User: The target is an Lsr2 family protein.

Target sequence: MAKQTTVTITDDLDGSNNAKEVSFSLDGRTWVIDLSPKNRAALEKALKPYIVKATEQGTSQGRAKTARSASRRKPRTDHGAVREWARKNGHPVSDRGRISAEVLKAYDAAQ

Starting minibinder sequence: SHFTPSERRELAAARRRAQRMSTEQLLDLAFRLIIRAVRSVVRAEEYGPSPAGRRAERADLRYQARVMIIMEILRERRARAARANQ

In silico complex, binder last:
Amino acid sequence: MAKQTTVTITDDLDGSNNAKEVSFSLDGRTWVIDLSPKNRAALEKALKPYIVKATEQGTSQGRAKTARSASRRKPRTDHGAVREWARKNGHPVSDRGRISAEVLKAYDAAQ
Amino acid sequence: SHFTPSERRELAAARRRAQRMSTEQLLDLAFRLIIRAVRSVVRAEEYGPSPAGRRAERADLRYQARVMIIMEILRERRARAARANQ
Repeated sequence: MAKQTTVTITDDLDGSNNAKEVSFSLDGRTWVIDLSPKNRAALEKALKPYIVKATEQGTSQGRAKTARSASRRKPRTDHGAVREWARKNGHPVSDRGRISAEVLKAYDAAQ
Repeated sequence: SHFTPSERRELAAARRRAQRMSTEQLLDLAFRLIIRAVRSVVRAEEYGPSPAGRRAERADLRYQARVMIIMEILRERRARAARANQ
């Protein structure tokens, strides 16, 4: 006798099936909500450049990858200068790899 | 999109209320307004080019304007805090 478990994610706004987890950030705070394709499209339409874009999260891909697609246009600013500034101001930053959106935002705000 | 005088008065009142709210309260309000905007977009699509659809489009615009007001306030508060930490 085989036991099968089916996980169905429902939309948090209207209860419809076929939802996926979506996260988005405002001013450094992150919300997580389950949205159907229709409500995900509506969220994108409702969000403007002044609101951090929602990031779709898959069930199996892990959340560590979501930050890597957040920057579509790399700043023309030298990342070395950003890292140096961040170190002087006590922001966590590595010697290489991506500079977090929070650090970039703080750097831009200080200029 | 242009706001009517009544809508502009509503937005001005919303700005005054928002300026009295804590940062935590503003973020919670912004989330609720975004959800209302999402529902308005869906409703506008559902009703199409009809009076109900136009009302939903107007509501979406007002919710988005209120979110913009909140984000402006939060940006100003962060700028003030940054100067105070110099």

All structures and binding effects discussed here come from computation rather than measurement.

The first step is F31->Y, in the binder's second helix, where F31 rests against target F24 and W31. Classify its predicted effect on binding as increased, decreased, or unchanged.

Reply: Increased, by prediction. Binder Y31 lies against the same two aromatic residues. Tyrosine keeps the ring and adds a hydroxyl, though the contacts do not explain the gain. This variant becomes the running best.

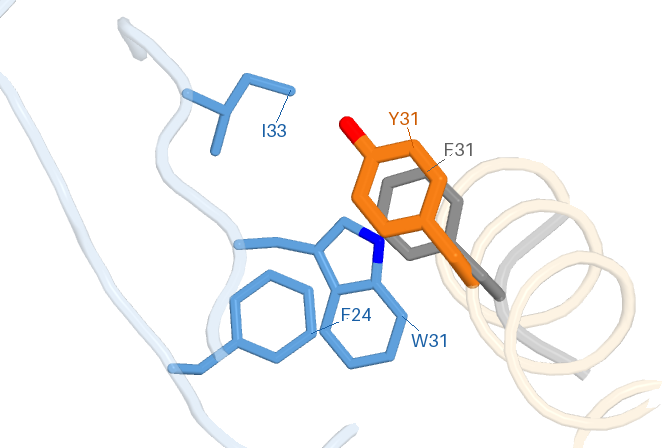
Binder edit F31->Y, with the old side chain in gray, the new one in orange, and target F24, W31 and I33 in blue. Throughout, dashed lines are the polar contacts of just the one model drawn; the text goes by what most predictions agree on, which may be fewer bonds.

User: Can you tell me whether Y31->V, replacing the binder ring that meets target F24 and W31, damages the interface?

Reply: Yes, predicted binding suffers greatly, so Y31 stays. The variant has no reliable placement on the target. A short, branched valine probably cannot cover the aromatic surface that a ring does.

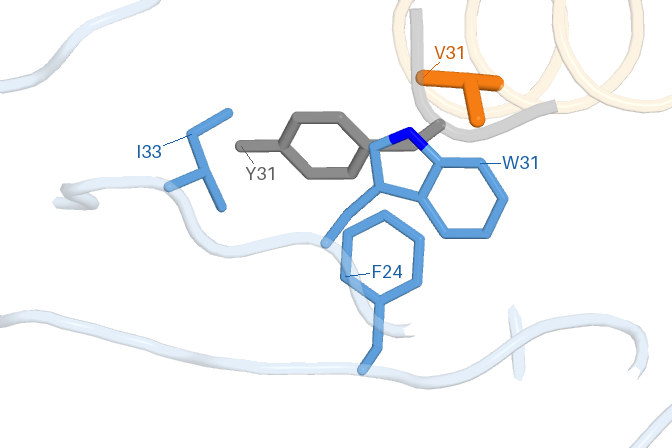
Binder edit Y31->V beside target F24, W31 and I33.

User: Y31->N puts an amide in place of that same ring against target F24 and W31. Claim: this variant and the running best are predicted to bind about equally. True or false?

Reply: False; the variant is predicted to bind far worse and is dropped. No dependable bound structure emerges. Asparagine's polarity seems to be no substitute for a broad aromatic face.

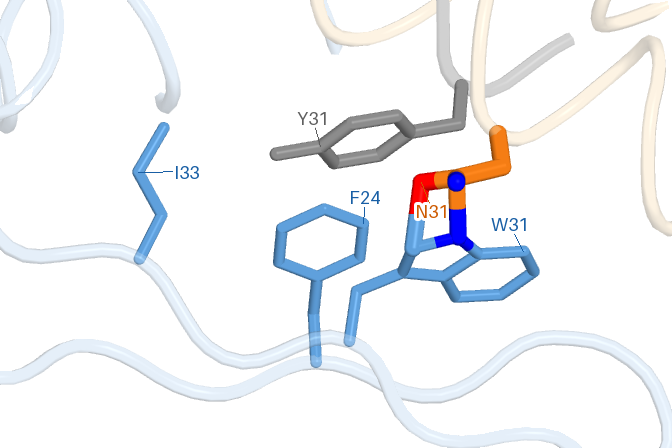
Binder edit Y31->N beside target F24, W31 and I33.

User: The next step pairs Y31->V with I35->L. Binder Y31 touches target F24 and W31, while binder I35, a helical turn along, touches target L13. Is predicted binding increased, decreased, or unchanged?

Reply: Decreased sharply in the prediction, with no trustworthy pose, so neither edit is kept. Valine at binder position 31 does this alone. Leucine fails to rescue it, but its own effect cannot be read here.

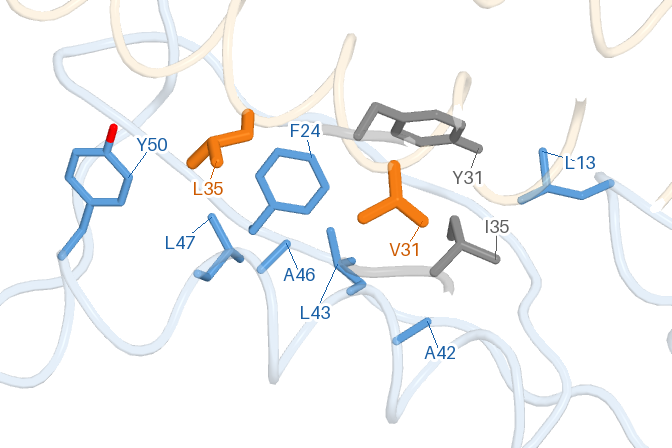
Binder edits Y31->V and I35->L with target L13, F24, A42, L43, A46, L47 and Y50.

User: In the binder's second helix, L27 sits against target L26, R29 and W31, and I34 against target F24, L26 and L47. Does making L27->Y and I34->V together damage the interface?

Reply: No, the pair is predicted to benefit binding, and both edits enter the running best. Binder Y27 hydrogen-bonds to the backbone and side chain of target D27 and lies against target D27, R29 and W31. Binder V34 retains target F24 and L47. Both positions let go of target L26, and two salt bridges disappear, binder D28 to target R29 and binder E46 to target K38. The new hydrogen bonds may outweigh those losses, but neither edit is tested alone.

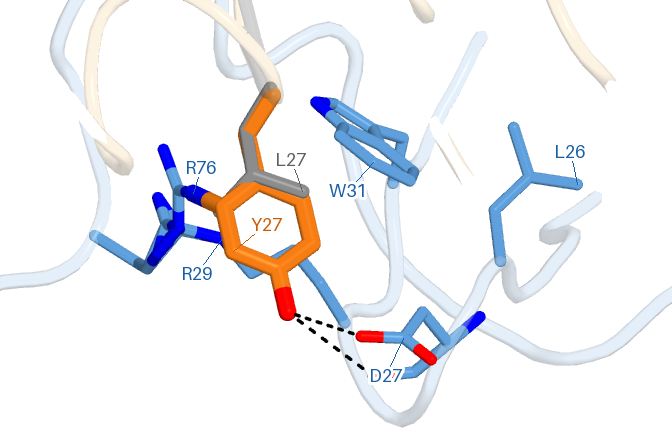
Binder edit L27->Y near target L26, D27, R29, W31 and R76, with the old binder laid onto the new pose.

User: Y63->H changes a residue in the binder's third helix that has no lasting target contact. Claim: the variant and the running best are expected to bind about equally. True or false?

Reply: True, about equally in the prediction. Histidine finds no steady partner either, which probably explains the indifference. The running best keeps Y63.

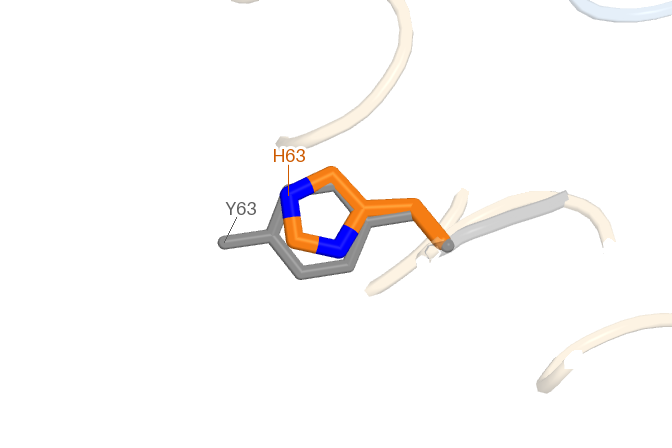
Binder edit Y63->H, with no target residue close enough to draw.

User: S6, in the binder's first helix, also lacks a steady target contact. Classify the predicted effect of S6->A on binding as increased, decreased, or unchanged.

Reply: Essentially unchanged, as computed. Alanine likewise stays clear of the target, so the lost hydroxyl seems unimportant to the interface. The edit is not carried forward.

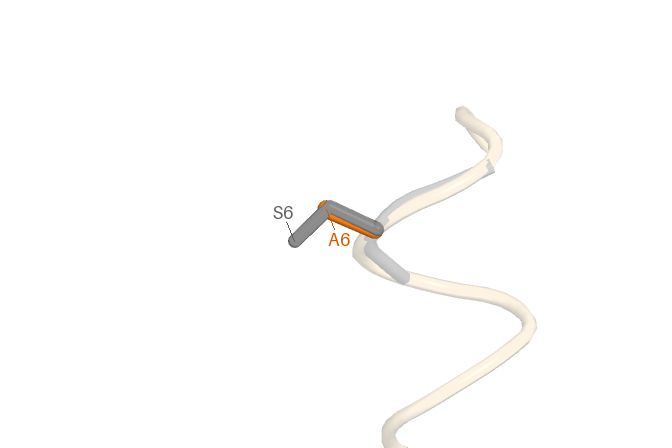
Binder edit S6->A, with the old binder laid onto the new pose and no target residue near enough to show.

User: Binder I35 touches target L13, and M71, in the binder's third helix, touches target L26 and D27. Can you tell me whether I35->Y with M71->H damages the interface?

Reply: Yes, binding is expected to suffer severely, and the running best stands. No convincing complex is predicted, so there are no new contacts to read. Tyrosine may crowd target L13, or histidine may fit poorly where a flexible, nonpolar methionine lies. Either edit or both could be responsible.

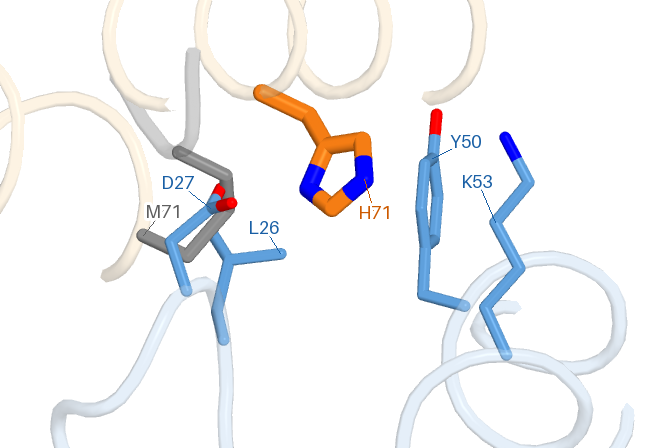
Binder edit M71->H among target L26, D27, Y50 and K53.

User: A30->M lengthens a residue in the binder's second helix that only grazes target L26. Claim: predicted binding is about equal to that of the running best. True or false?

Reply: True, the two are predicted to bind about equally. Binder M30 settles against target L26 and binder E46 regains its salt bridge to target K38, but binder M71 loses target D27. These changes may offset one another. The running best keeps A30.

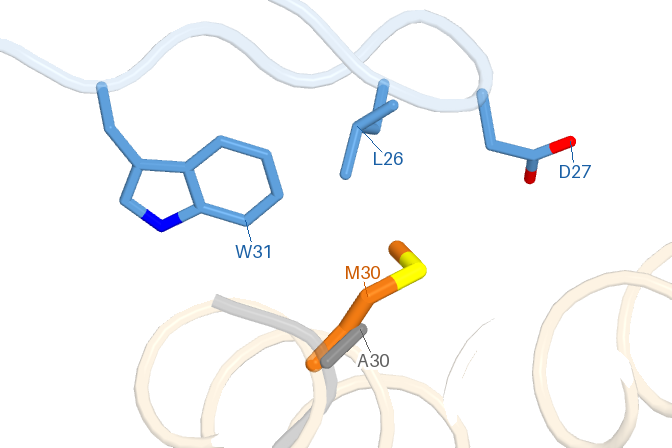
Binder edit A30->M near target L26, D27 and W31, with the old binder laid onto the new pose.

User: L74, in the binder's third helix, leans on target D27. Classify the predicted effect of L74->V on binding as increased, decreased, or unchanged.

Reply: Decreased, by prediction, so L74 stays. Valine makes no steady target contact, and binder Y27 loses its hydrogen bond to the side chain of target D27. Salt bridges form from binder R75 to target D27 and binder E46 to target K38, without making up the difference. Leucine's longer reach probably helps hold target D27 in place.

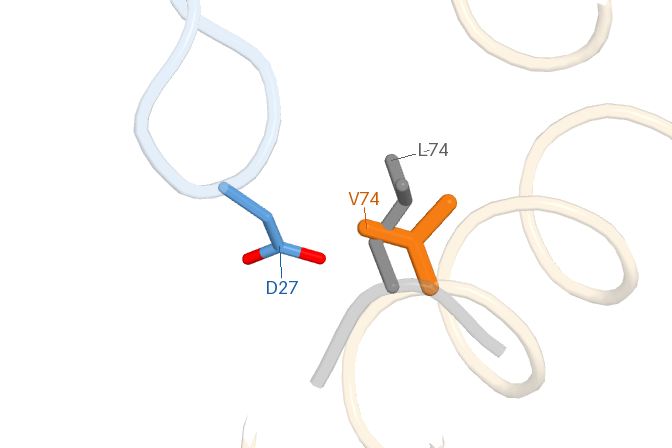
Binder edit L74->V beside target D27.

User: Does L74->P, at that same binder contact with target D27, damage the interface?

Reply: Yes, modelled binding suffers, and the edit is set aside. Proline only brushes target D27. Binder Y27 loses its hydrogen bond to that residue's backbone, and binder M71 loses target L26 and D27, although binder E46 again pairs with target K38. Proline, like valine, probably lacks the reach, and it may also distort the helix.

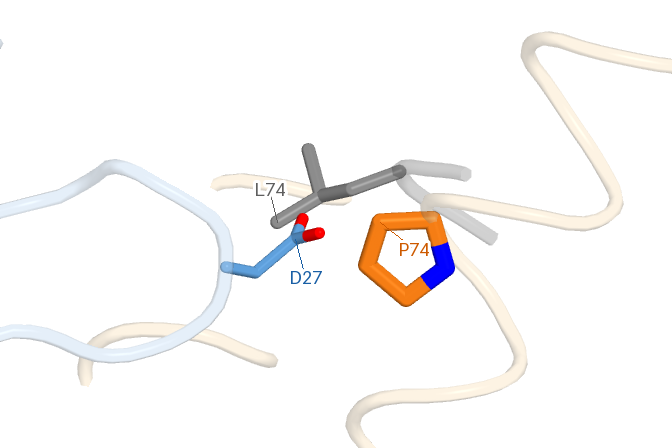
Binder edit L74->P beside target D27.

User: D60->L replaces an acidic residue in the binder's third helix that has no steady target partner. Claim: this variant and the running best are predicted to bind about equally. True or false?

Reply: False; the variant is predicted to bind better and becomes the running best. Binder L60 lightly touches target A46, while binder M71 trades target D27 for target Y50. A nonpolar side chain may suit the surroundings of target A46 better than a charge does, though so light a contact hardly explains the gain by itself.

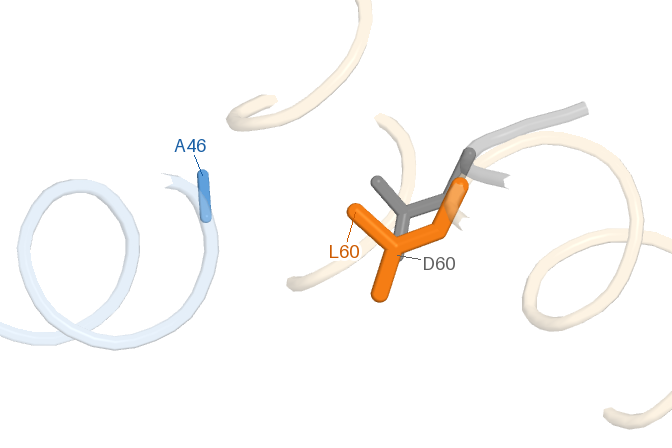
Binder edit D60->L beside target A46.

User: This step combines E24->D and A37->I in the binder's second helix. E24 forms a salt bridge with target R29, and A37 just reaches target A46. Is predicted binding increased, decreased, or unchanged?

Reply: Decreased by a large margin in the prediction, so neither edit is kept. Binder D24 preserves the salt bridge, and binder I37 presses on target A46. Binder V41 loses target K45 and A46, and binder Q64 shifts its packing from target P49 to Y50. The bulkier isoleucine may wedge the helices apart, but this step does not isolate it.

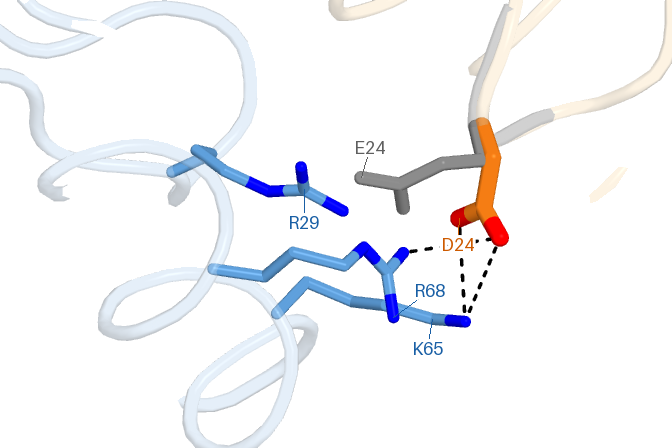
Binder edit E24->D near target R29, K65 and R68, with the old binder laid onto the new pose.

User: Can you tell me whether E24->T, which removes the binder charge paired with target R29, damages the interface?

Reply: No, predicted binding holds. Threonine has no steady target contact, so the salt bridge appears dispensable, as exposed ion pairs often are. That hints at A37->I as the trouble in the previous step. The running best keeps E24.

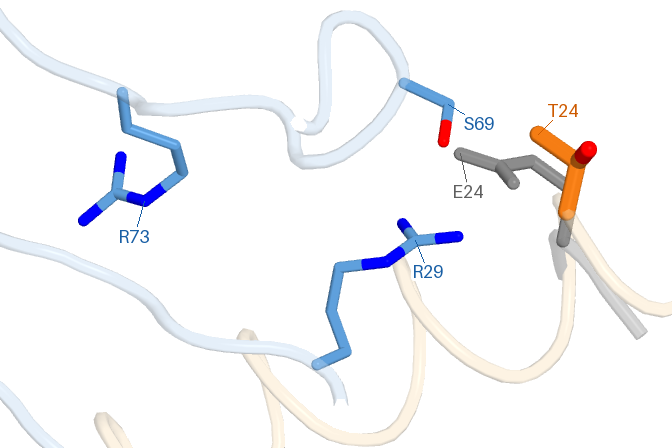
Binder edit E24->T near target R29, S69 and R73.

User: E45, in the binder's second helix, forms a salt bridge with target K45. Claim: the E45->Y variant and the running best are expected to bind about equally. True or false?

Reply: True, about equally as computed. Tyrosine gives up the salt bridge and gains no lasting contact, suggesting that this charge pair also contributes little. The running best is unchanged.

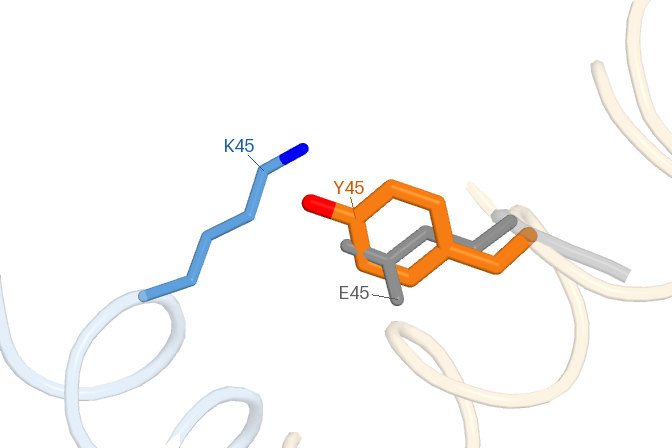
Binder edit E45->Y beside target K45.

User: Binder A37 grazes target A46, and binder E45 pairs with target K45. Classify the predicted effect of A37->L with E45->Q on binding as increased, decreased, or unchanged.

Reply: Decreased, by prediction, and both edits are dropped. Binder L37 lies against target A46, binder Q45 only skims target K45, and binder Q64 loses target P49. Since losing this salt bridge is tolerated in E45->Y, crowding at binder position 37 is the likelier cause, though that remains an inference.

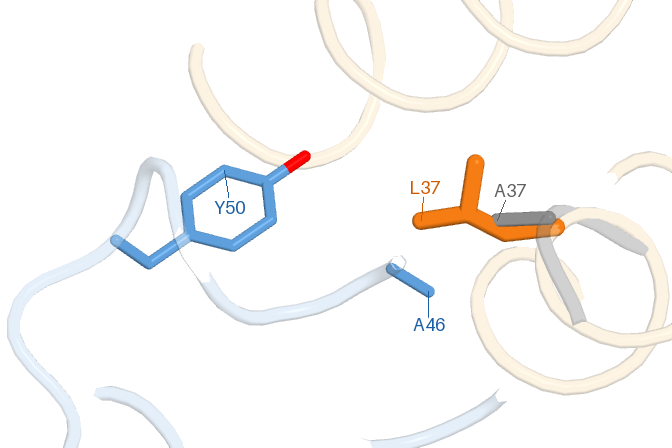
Binder edit A37->L near target A46 and Y50.

User: Binder V34 nestles against target F24 and L47, and binder E45 still pairs with target K45. Does V34->A with E45->L damage the interface?

Reply: Yes, predicted binding suffers heavily, and the running best stands. The variant has no reliable bound arrangement. Alanine may leave a hollow against target F24 and L47, which seems the likelier problem given that binder position 45 tolerates tyrosine, but neither edit is isolated.

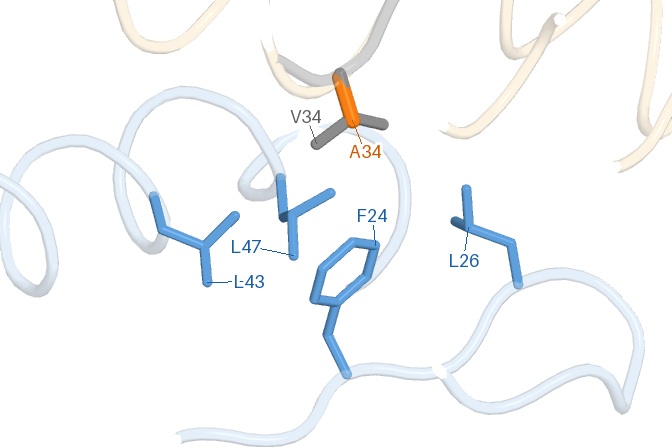
Binder edit V34->A among target F24, L26, L43 and L47, with the variant laid onto the earlier design's pose.

User: Which design is best overall, and what does this target want from a binder?

Reply: The best design carries L27->Y, F31->Y, I34->V and D60->L. It is predicted to bind far better than the start, with a confidently modelled interface.

Final sequence: SHFTPSERRELAAARRRAQRMSTEQLYDLAYRLVIRAVRSVVRAEEYGPSPAGRRAERALLRYQARVMIIMEILRERRARAARANQ

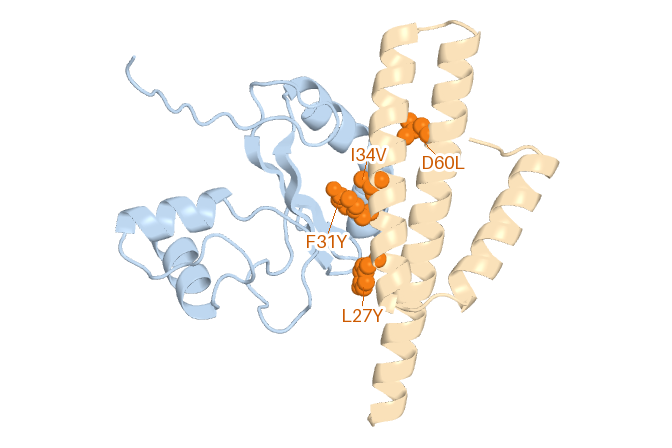
The whole final complex, with the target in pale blue, the binder in pale orange, and side chains that differ from the start as orange spheres.

The predictions favor a largely nonpolar face built from the binder's second and third helices. Binder position 31 wants an aromatic ring against target F24 and W31, with tyrosine the best of those tried. Tyrosine at binder position 27, hydrogen-bonded to target D27, is favored together with valine at 34, against target F24 and L47. Leucine is preferred at binder position 74, where it reaches target D27, and over aspartate at 60, near target A46.

In the rest of the modelled interface, binder I35, V38, V41 and V42 cover target L13 and the helical stretch from target K38 to A46. Binder Q64, V67, M68 and M71 gather around target Y50. None of these is edited alone, so their individual worth is unknown.

The predictions disfavor valine or asparagine at binder position 31 and valine or proline at 74. Less certainly, because the evidence comes from paired edits, they warn against enlarging binder A37, shrinking binder V34 to alanine, and combining I35->Y with M71->H. The salt bridges from binder E24 and E45 can each be lost at little predicted cost, so preserving the close fit of aromatic and nonpolar side chains appears to matter more than keeping those charge pairs.